Engineer: A tryptophan sits in a loop at this site, on a GntR family transcriptional regulator from a Saprospiraceae bacterium.

The target is: MEFKKSLSIFEQIGMSVQENIINESWKEGDRIPSVREFATNVQVNPNTVMRSYTLLQDMGILENRRGIGFFVANGARSRSIQSRKDQFAEEFLPELFKAIDQLGIGWDELKAYYFHWKNKNNHETQQ

The starting minibinder is: MSEKEKEDEKELEELAKEVDELAKKDGKEGSLFYKNALEAARKFGSAKTAIFFLKLYIRLRRRQ

Predicted complex (target, then binder):
Amino acid sequence: MEFKKSLSIFEQIGMSVQENIINESWKEGDRIPSVREFATNVQVNPNTVMRSYTLLQDMGILENRRGIGFFVANGARSRSIQSRKDQFAEEFLPELFKAIDQLGIGWDELKAYYFHWKNKNNHETQQ
Amino acid sequence: MSEKEKEDEKELEELAKEVDELAKKDGKEGSLFYKNALEAARKFGSAKTAIFFLKLYIRLRRRQ
């Protein structure tokens, strides 16, 4: 959805790393690419990647092991899921609540929208 | 044994085509990004890392 662009590059990097941890493409304890390797492969400023890695380290999602590199921290998946939930509630839900209030969409109607969406995804890609 | 590997390879090919188109728009050689992504996959033992890099490359450029 293109009209919902609001994230800086370093935020998008951080979110993408968290998604990769949540879906277990990178597992807890895994070594992940260095700042330089990441920057080269995605063609972004290394300082921007380092900013993202530092934020994720402060959140307990990444761990820097001196002289070796960055690793997925123990508990990173749970913390990534919780961080994504917190961000969703803070940044998306207010706009949703304003919209459904304005349109007069009640909880039963919203629930119906959710189950329609859920049924479609269960049929196509669940698991 | 390689069903998942074949799916990842196909996904990599599709992503590489999209990266090539985006790189052409920016005056860059898309084939370098695909090569770099394959190198990362070899180093980290998984096509998942290569797919991650290509998807993020695309995301940053389509949303910018």

How do they meet?

Analyst: All structures and binding effects here are computed estimates, untested by experiment. That tryptophan is the target's W26. The binder's third helix lays F52, F53, L56 and L60 across a largely nonpolar surface including the target's I9, W26, F38 and V42, while its second helix reaches the target's P33, E37 and N41. Each candidate edits the template, meaning the best binder so far.

Engineer: Which way does F44Y/A47N shift affinity?

Analyst: Upward, by prediction, so it becomes the template. In the binder's second helix, Y44 keeps phenylalanine's contacts with the target's I32, P33 and E37, adds R31, and hydrogen-bonds to E37. Position 47 has no lasting contact either way, so the new hydroxyl is the likelier, though not isolated, cause.

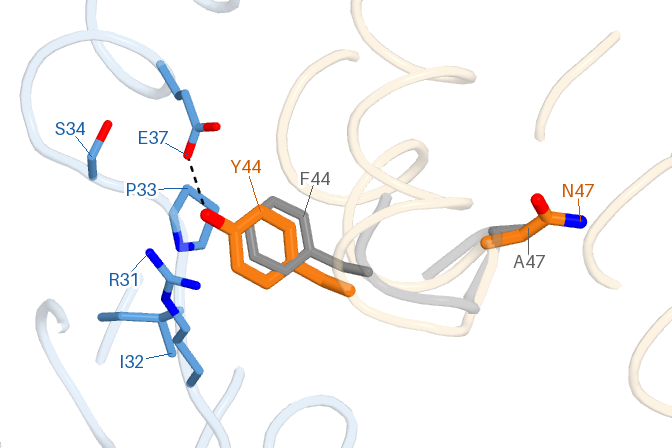
F44Y/A47N near target R31, I32, P33, S34 and E37, with old side chains gray, new ones orange and target residues blue. The close-ups each come from a single predicted structure, whose polar contacts are dashed; a bond that most other predictions lack is treated as absent in the text.

Engineer: Is the interaction likely to be reinforced by F33I/R61K?

Analyst: Yes, likely reinforced, and both edits carry forward. The contacts don't explain it. Binder position 33 leaves the target's Q43 and only grazes N41, while K61 gives up arginine's hydrogen bonds to the target's V42 and Q43 backbone. The binder's L60 does gain the target's V42.

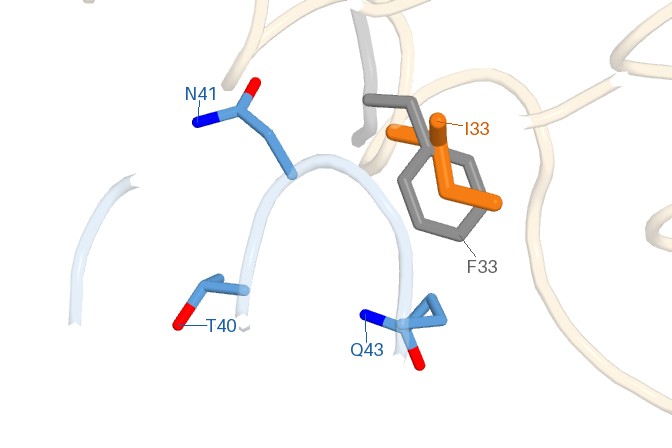
F33I near target T40, N41 and Q43.

Engineer: Does A37T/Y44M do anything to binding?

Analyst: Yes, it is predicted to weaken it greatly, so the template stays. The binder's T37 adds a hydrogen bond to the target's N41. M44 still touches the target's R31, I32 and P33, but loses E37, plausibly because methionine has no hydroxyl to offer the carboxylate.

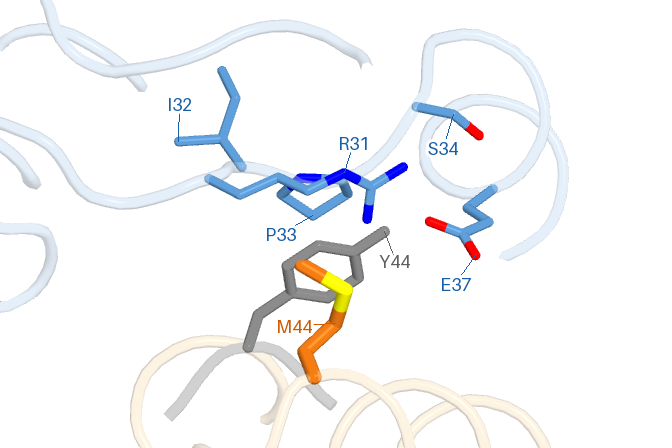
Y44M near target R31, I32, P33, S34 and E37.

Engineer: Does I33L/L60R gain or lose affinity?

Analyst: It loses a great deal in the model and is dropped. The binder's L33 reaches the target's Q43. R60 trades leucine's contacts with the target's Q12 and V42 side chains for Q43, V44 and backbone hydrogen bonds. A charge may sit poorly beside the target's nonpolar I9.

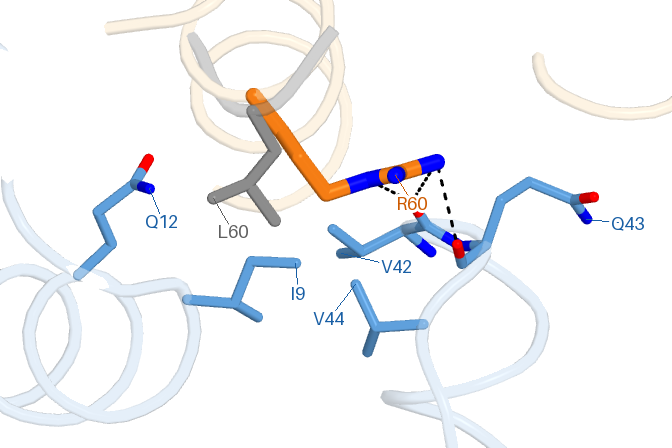
L60R near target I9, Q12, V42, Q43 and V44.

Engineer: Where does K28P/Y44A send affinity?

Analyst: Downward; affinity likely drops, and the template stands. Proline removes a hydrogen bond from the binder's loop to the target's Q43. Alanine is too short to keep any of tyrosine's contacts, and the binder's K43 also loses its salt bridge to the target's E37.

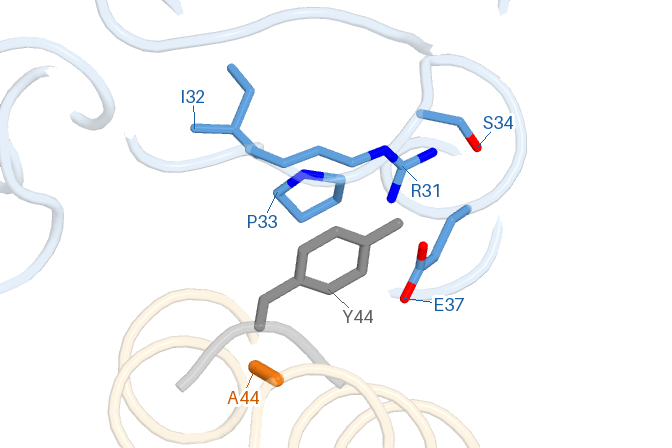
Y44A near target R31, I32, P33, S34 and E37.

Engineer: Would F52Y/R63H reinforce the interaction?

Analyst: No, it is likely undermined, so neither edit stays. The binder's F52 nestles among the target's S16, V17, N20, W26 and F38. Tyrosine hydrogen-bonds to S16 and the V17 backbone, but the binder's R59 loses its own bond to S16. Burying a hydroxyl may cost more than it returns. Position 63 is marginal with either residue.

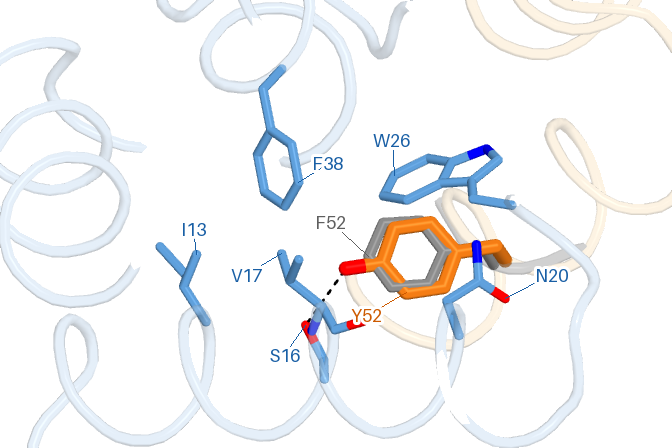
F52Y near target I13, S16, V17, N20, W26 and F38.

Engineer: Does F52R/L60F affect binding?

Analyst: Yes, the prediction is weaker binding, and the template holds. The binder's R52 abandons the target's W26 and F38 for a salt bridge with E19, which the binder's R59 loses. F60 extends leucine's reach to the target's I13 and V44, but that apparently cannot offset vacating the aromatic pocket.

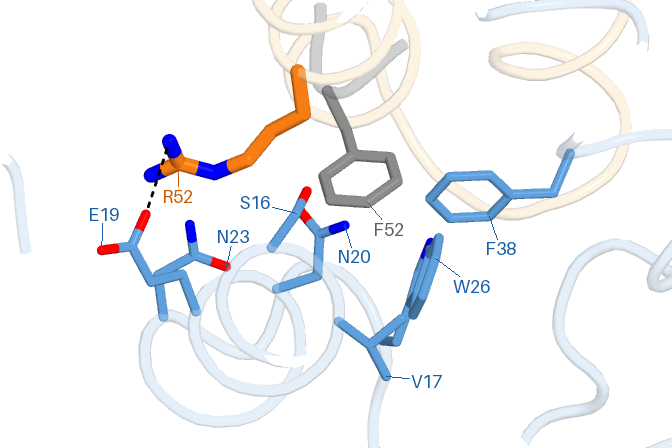
F52R near target S16, V17, E19, N20, N23, W26 and F38.

Engineer: Tell me whether N36D/F53Y gains or loses affinity.

Analyst: It loses heavily by prediction and is set aside. Binder position 36 still just brushes the target's T40 and N41, and Y53 keeps phenylalanine's partners, the target's P33, F38, N41 and V42. The binder's Y57 and L60 slip off the target's Q43 and V42, respectively. An unpaired buried hydroxyl could be responsible, but the contacts don't settle it.

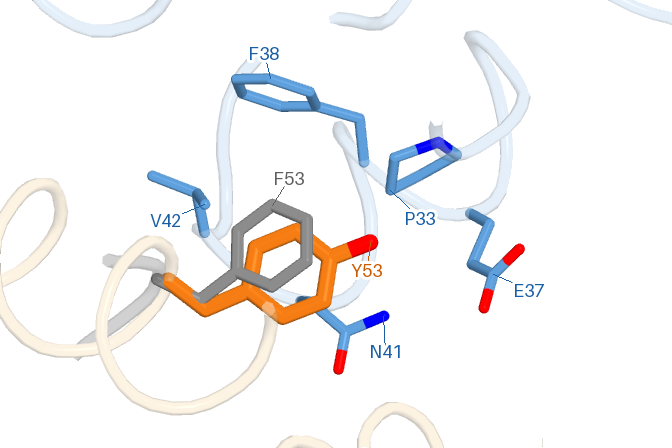
F53Y near target P33, E37, F38, N41 and V42.

Engineer: Predict the direction for Y57R/R63N.

Analyst: Downward; expected affinity falls, leaving the template unchanged. The binder's R57 hydrogen-bonds to the target's Q43 and N41 backbone, and N63 to Q12. However, binder positions 57 and 60 both lose the target's V42, suggesting that covering this valine matters more than adding polar bonds.

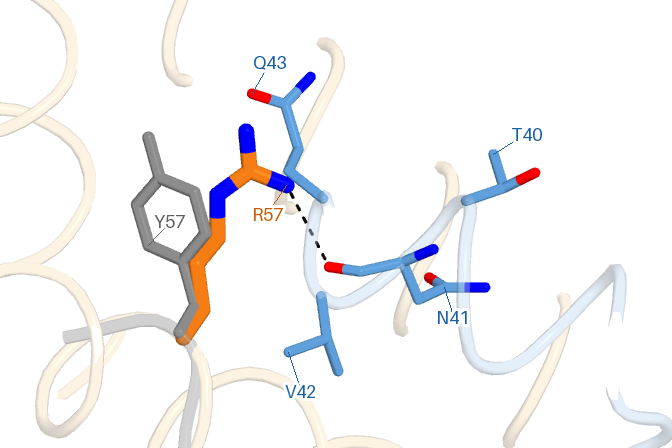
Y57R near target T40, N41, V42 and Q43.

Engineer: Is F53P/L56M likely to reinforce the interaction?

Analyst: No, it is likely badly undermined and goes no further. The model cannot place this binder reliably. Both original residues lie against the target's F38 and V42. Proline removes a ring and a backbone hydrogen-bond donor, probably distorting the third helix, so methionine's own effect is unknown.

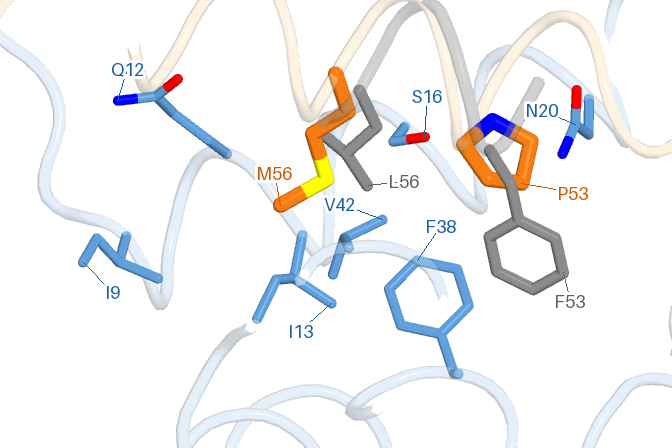
L56M/F53P near target I9, Q12, I13, S16, N20, F38 and V42.

Engineer: Does F52L/L60Y change binding at all?

Analyst: Yes, modelled binding weakens sharply, so we keep the template. The smaller L52 no longer reaches the target's V17, and Y60 exchanges the target's Q12 and V42 for V44. The binder's R59 also loses the target's S16 and E19. Shape seems to matter alongside hydrophobicity.

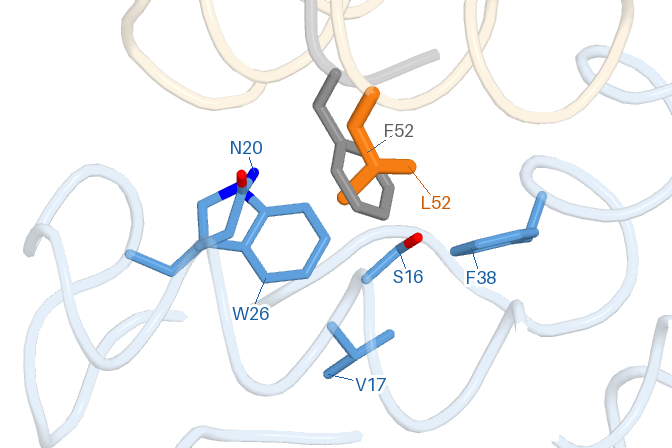
F52L near target S16, V17, N20, W26 and F38.

Engineer: Is affinity gained or lost with K48I/R59M?

Analyst: Lost, by a wide predicted margin, and the candidate is discarded. No dependable bound arrangement emerges. In the template, K48 rests against the target's S25, while R59 bonds to its S16 and E19. Replacing both positive charges with nonpolar groups may suit these polar edges poorly.

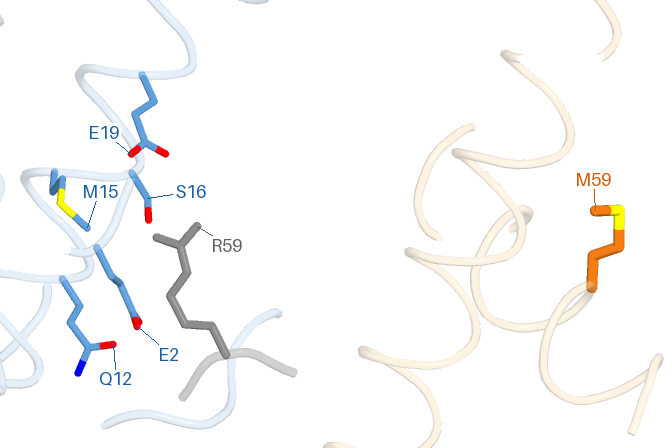
R59M laid onto the earlier design's pose, near target E2, Q12, M15, S16 and E19.

Engineer: Which way does I33L/L60Q move affinity?

Analyst: Far downward, by prediction, so the template remains. The binder's placement is uncertain. Glutamine puts a polar amide where leucine meets the target's I9, Q12 and V42, a plausible penalty. But I33L also accompanies L60R, so its share in either loss is unresolved.

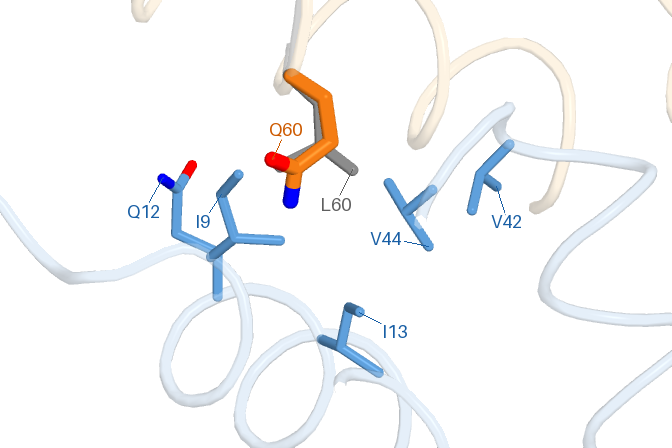
L60Q laid onto the earlier design's pose, near target I9, Q12, I13, V42 and V44.

Engineer: Does I33F/F53I reinforce the interaction?

Analyst: No, it is likely much undermined and isn't kept. The binder's F33 regains the target's Q43, but I53 retains only N41, losing P33, F38 and V42. The backbone hydrogen bond from binder A37 to target N41 goes too. Short, branched isoleucine probably cannot fill the ring's space.

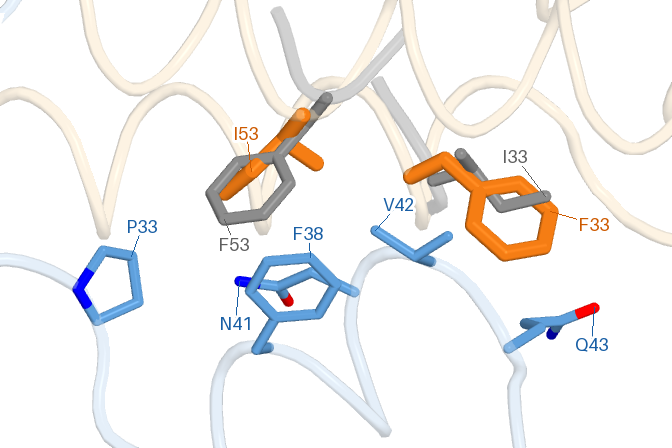
F53I/I33F near target P33, F38, N41, V42 and Q43.

Engineer: Does D26L/R59K do anything to binding?

Analyst: Yes, it is predicted to strengthen it, giving a new template. K59 swaps arginine's bonds with the target's S16 and E19 for a salt bridge to E2, and the binder's K61 now engages the target's Q43. Position 26, in the binder's first helix, makes no persistent contact, though leucine could favor the helix. Neither edit can take sole credit.

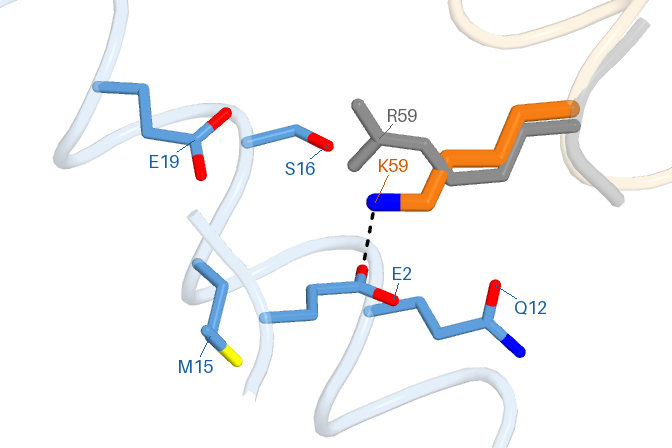
R59K near target E2, Q12, M15, S16 and E19.

Engineer: Does Y44E/T49I gain or lose affinity?

Analyst: It loses much of its predicted affinity, and the template stays. The model finds no trustworthy docking. Glutamate would replace tyrosine's bond to the target's E37 with a repelling charge, while isoleucine lacks the hydroxyl that links binder T49 to target W26.

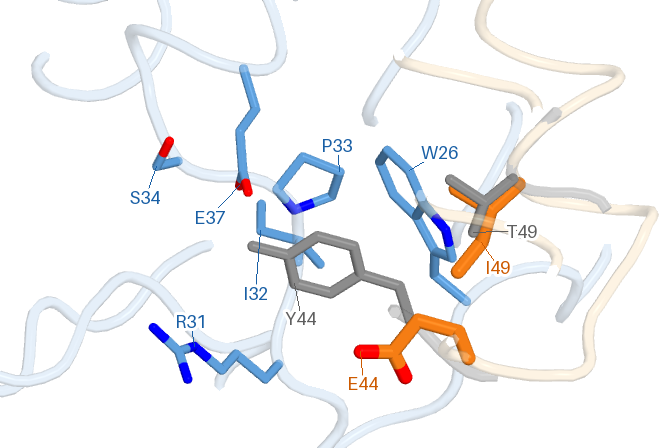
Y44E/T49I laid onto the earlier design's pose, near target W26, R31, I32, P33, S34 and E37.

Engineer: Predict the shift for Y44W/K59P.

Analyst: Steeply downward; affinity likely drops, so it isn't adopted. The binder's W44 keeps the target's R31, I32 and P33 but loses E37. P59 forfeits the salt bridge to the target's E2 and may kink the third helix.

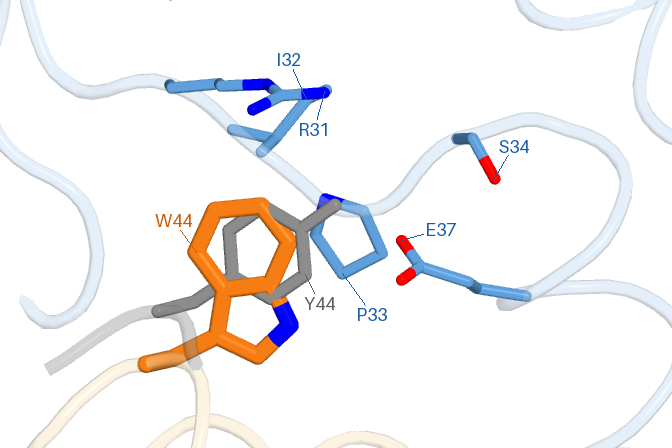
Y44W near target R31, I32, P33, S34 and E37.

Engineer: Which design is best overall?

Analyst: The one carrying D26L/F33I/F44Y/A47N/R59K/R61K. It is predicted to bind far better than the start, with a confidently modelled interface.

Its sequence is: MSEKEKEDEKELEELAKEVDELAKKLGKEGSLIYKNALEAARKYGSNKTAIFFLKLYIKLKRRQ

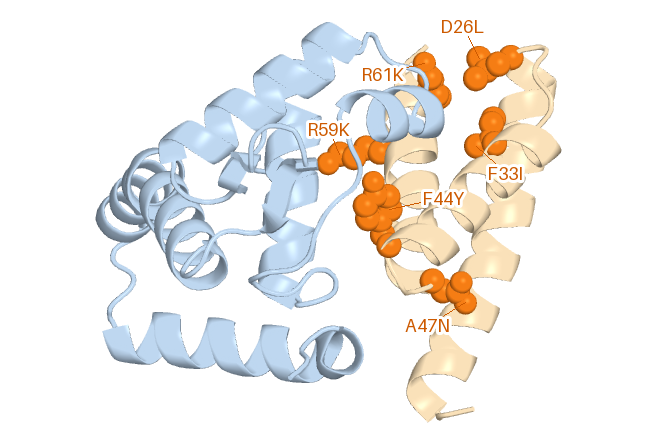
The final complex, with the target pale blue, the binder pale orange and side chains differing from the start as orange spheres.

Engineer: What does this target want from a binder?

Analyst: With the caution that every edit comes paired, the predictions favor a nonpolar core on the binder's third helix: phenylalanines at 52 and 53 against the target's W26, F38 and P33, with leucines at 56 and 60 and tyrosine at 57 covering its V42. At binder position 44, they favor tyrosine, whose ring meets the target's P33 while its hydroxyl can reach E37.

Around that core, the favored design pairs binder K43 and K59 with the target's E37 and E2, T49 with its W26, and K61 with its Q43. The predictions argue against prolines in the third helix, an acid at 44, and polar or reshaped side chains in the core, even when these bring extra hydrogen bonds.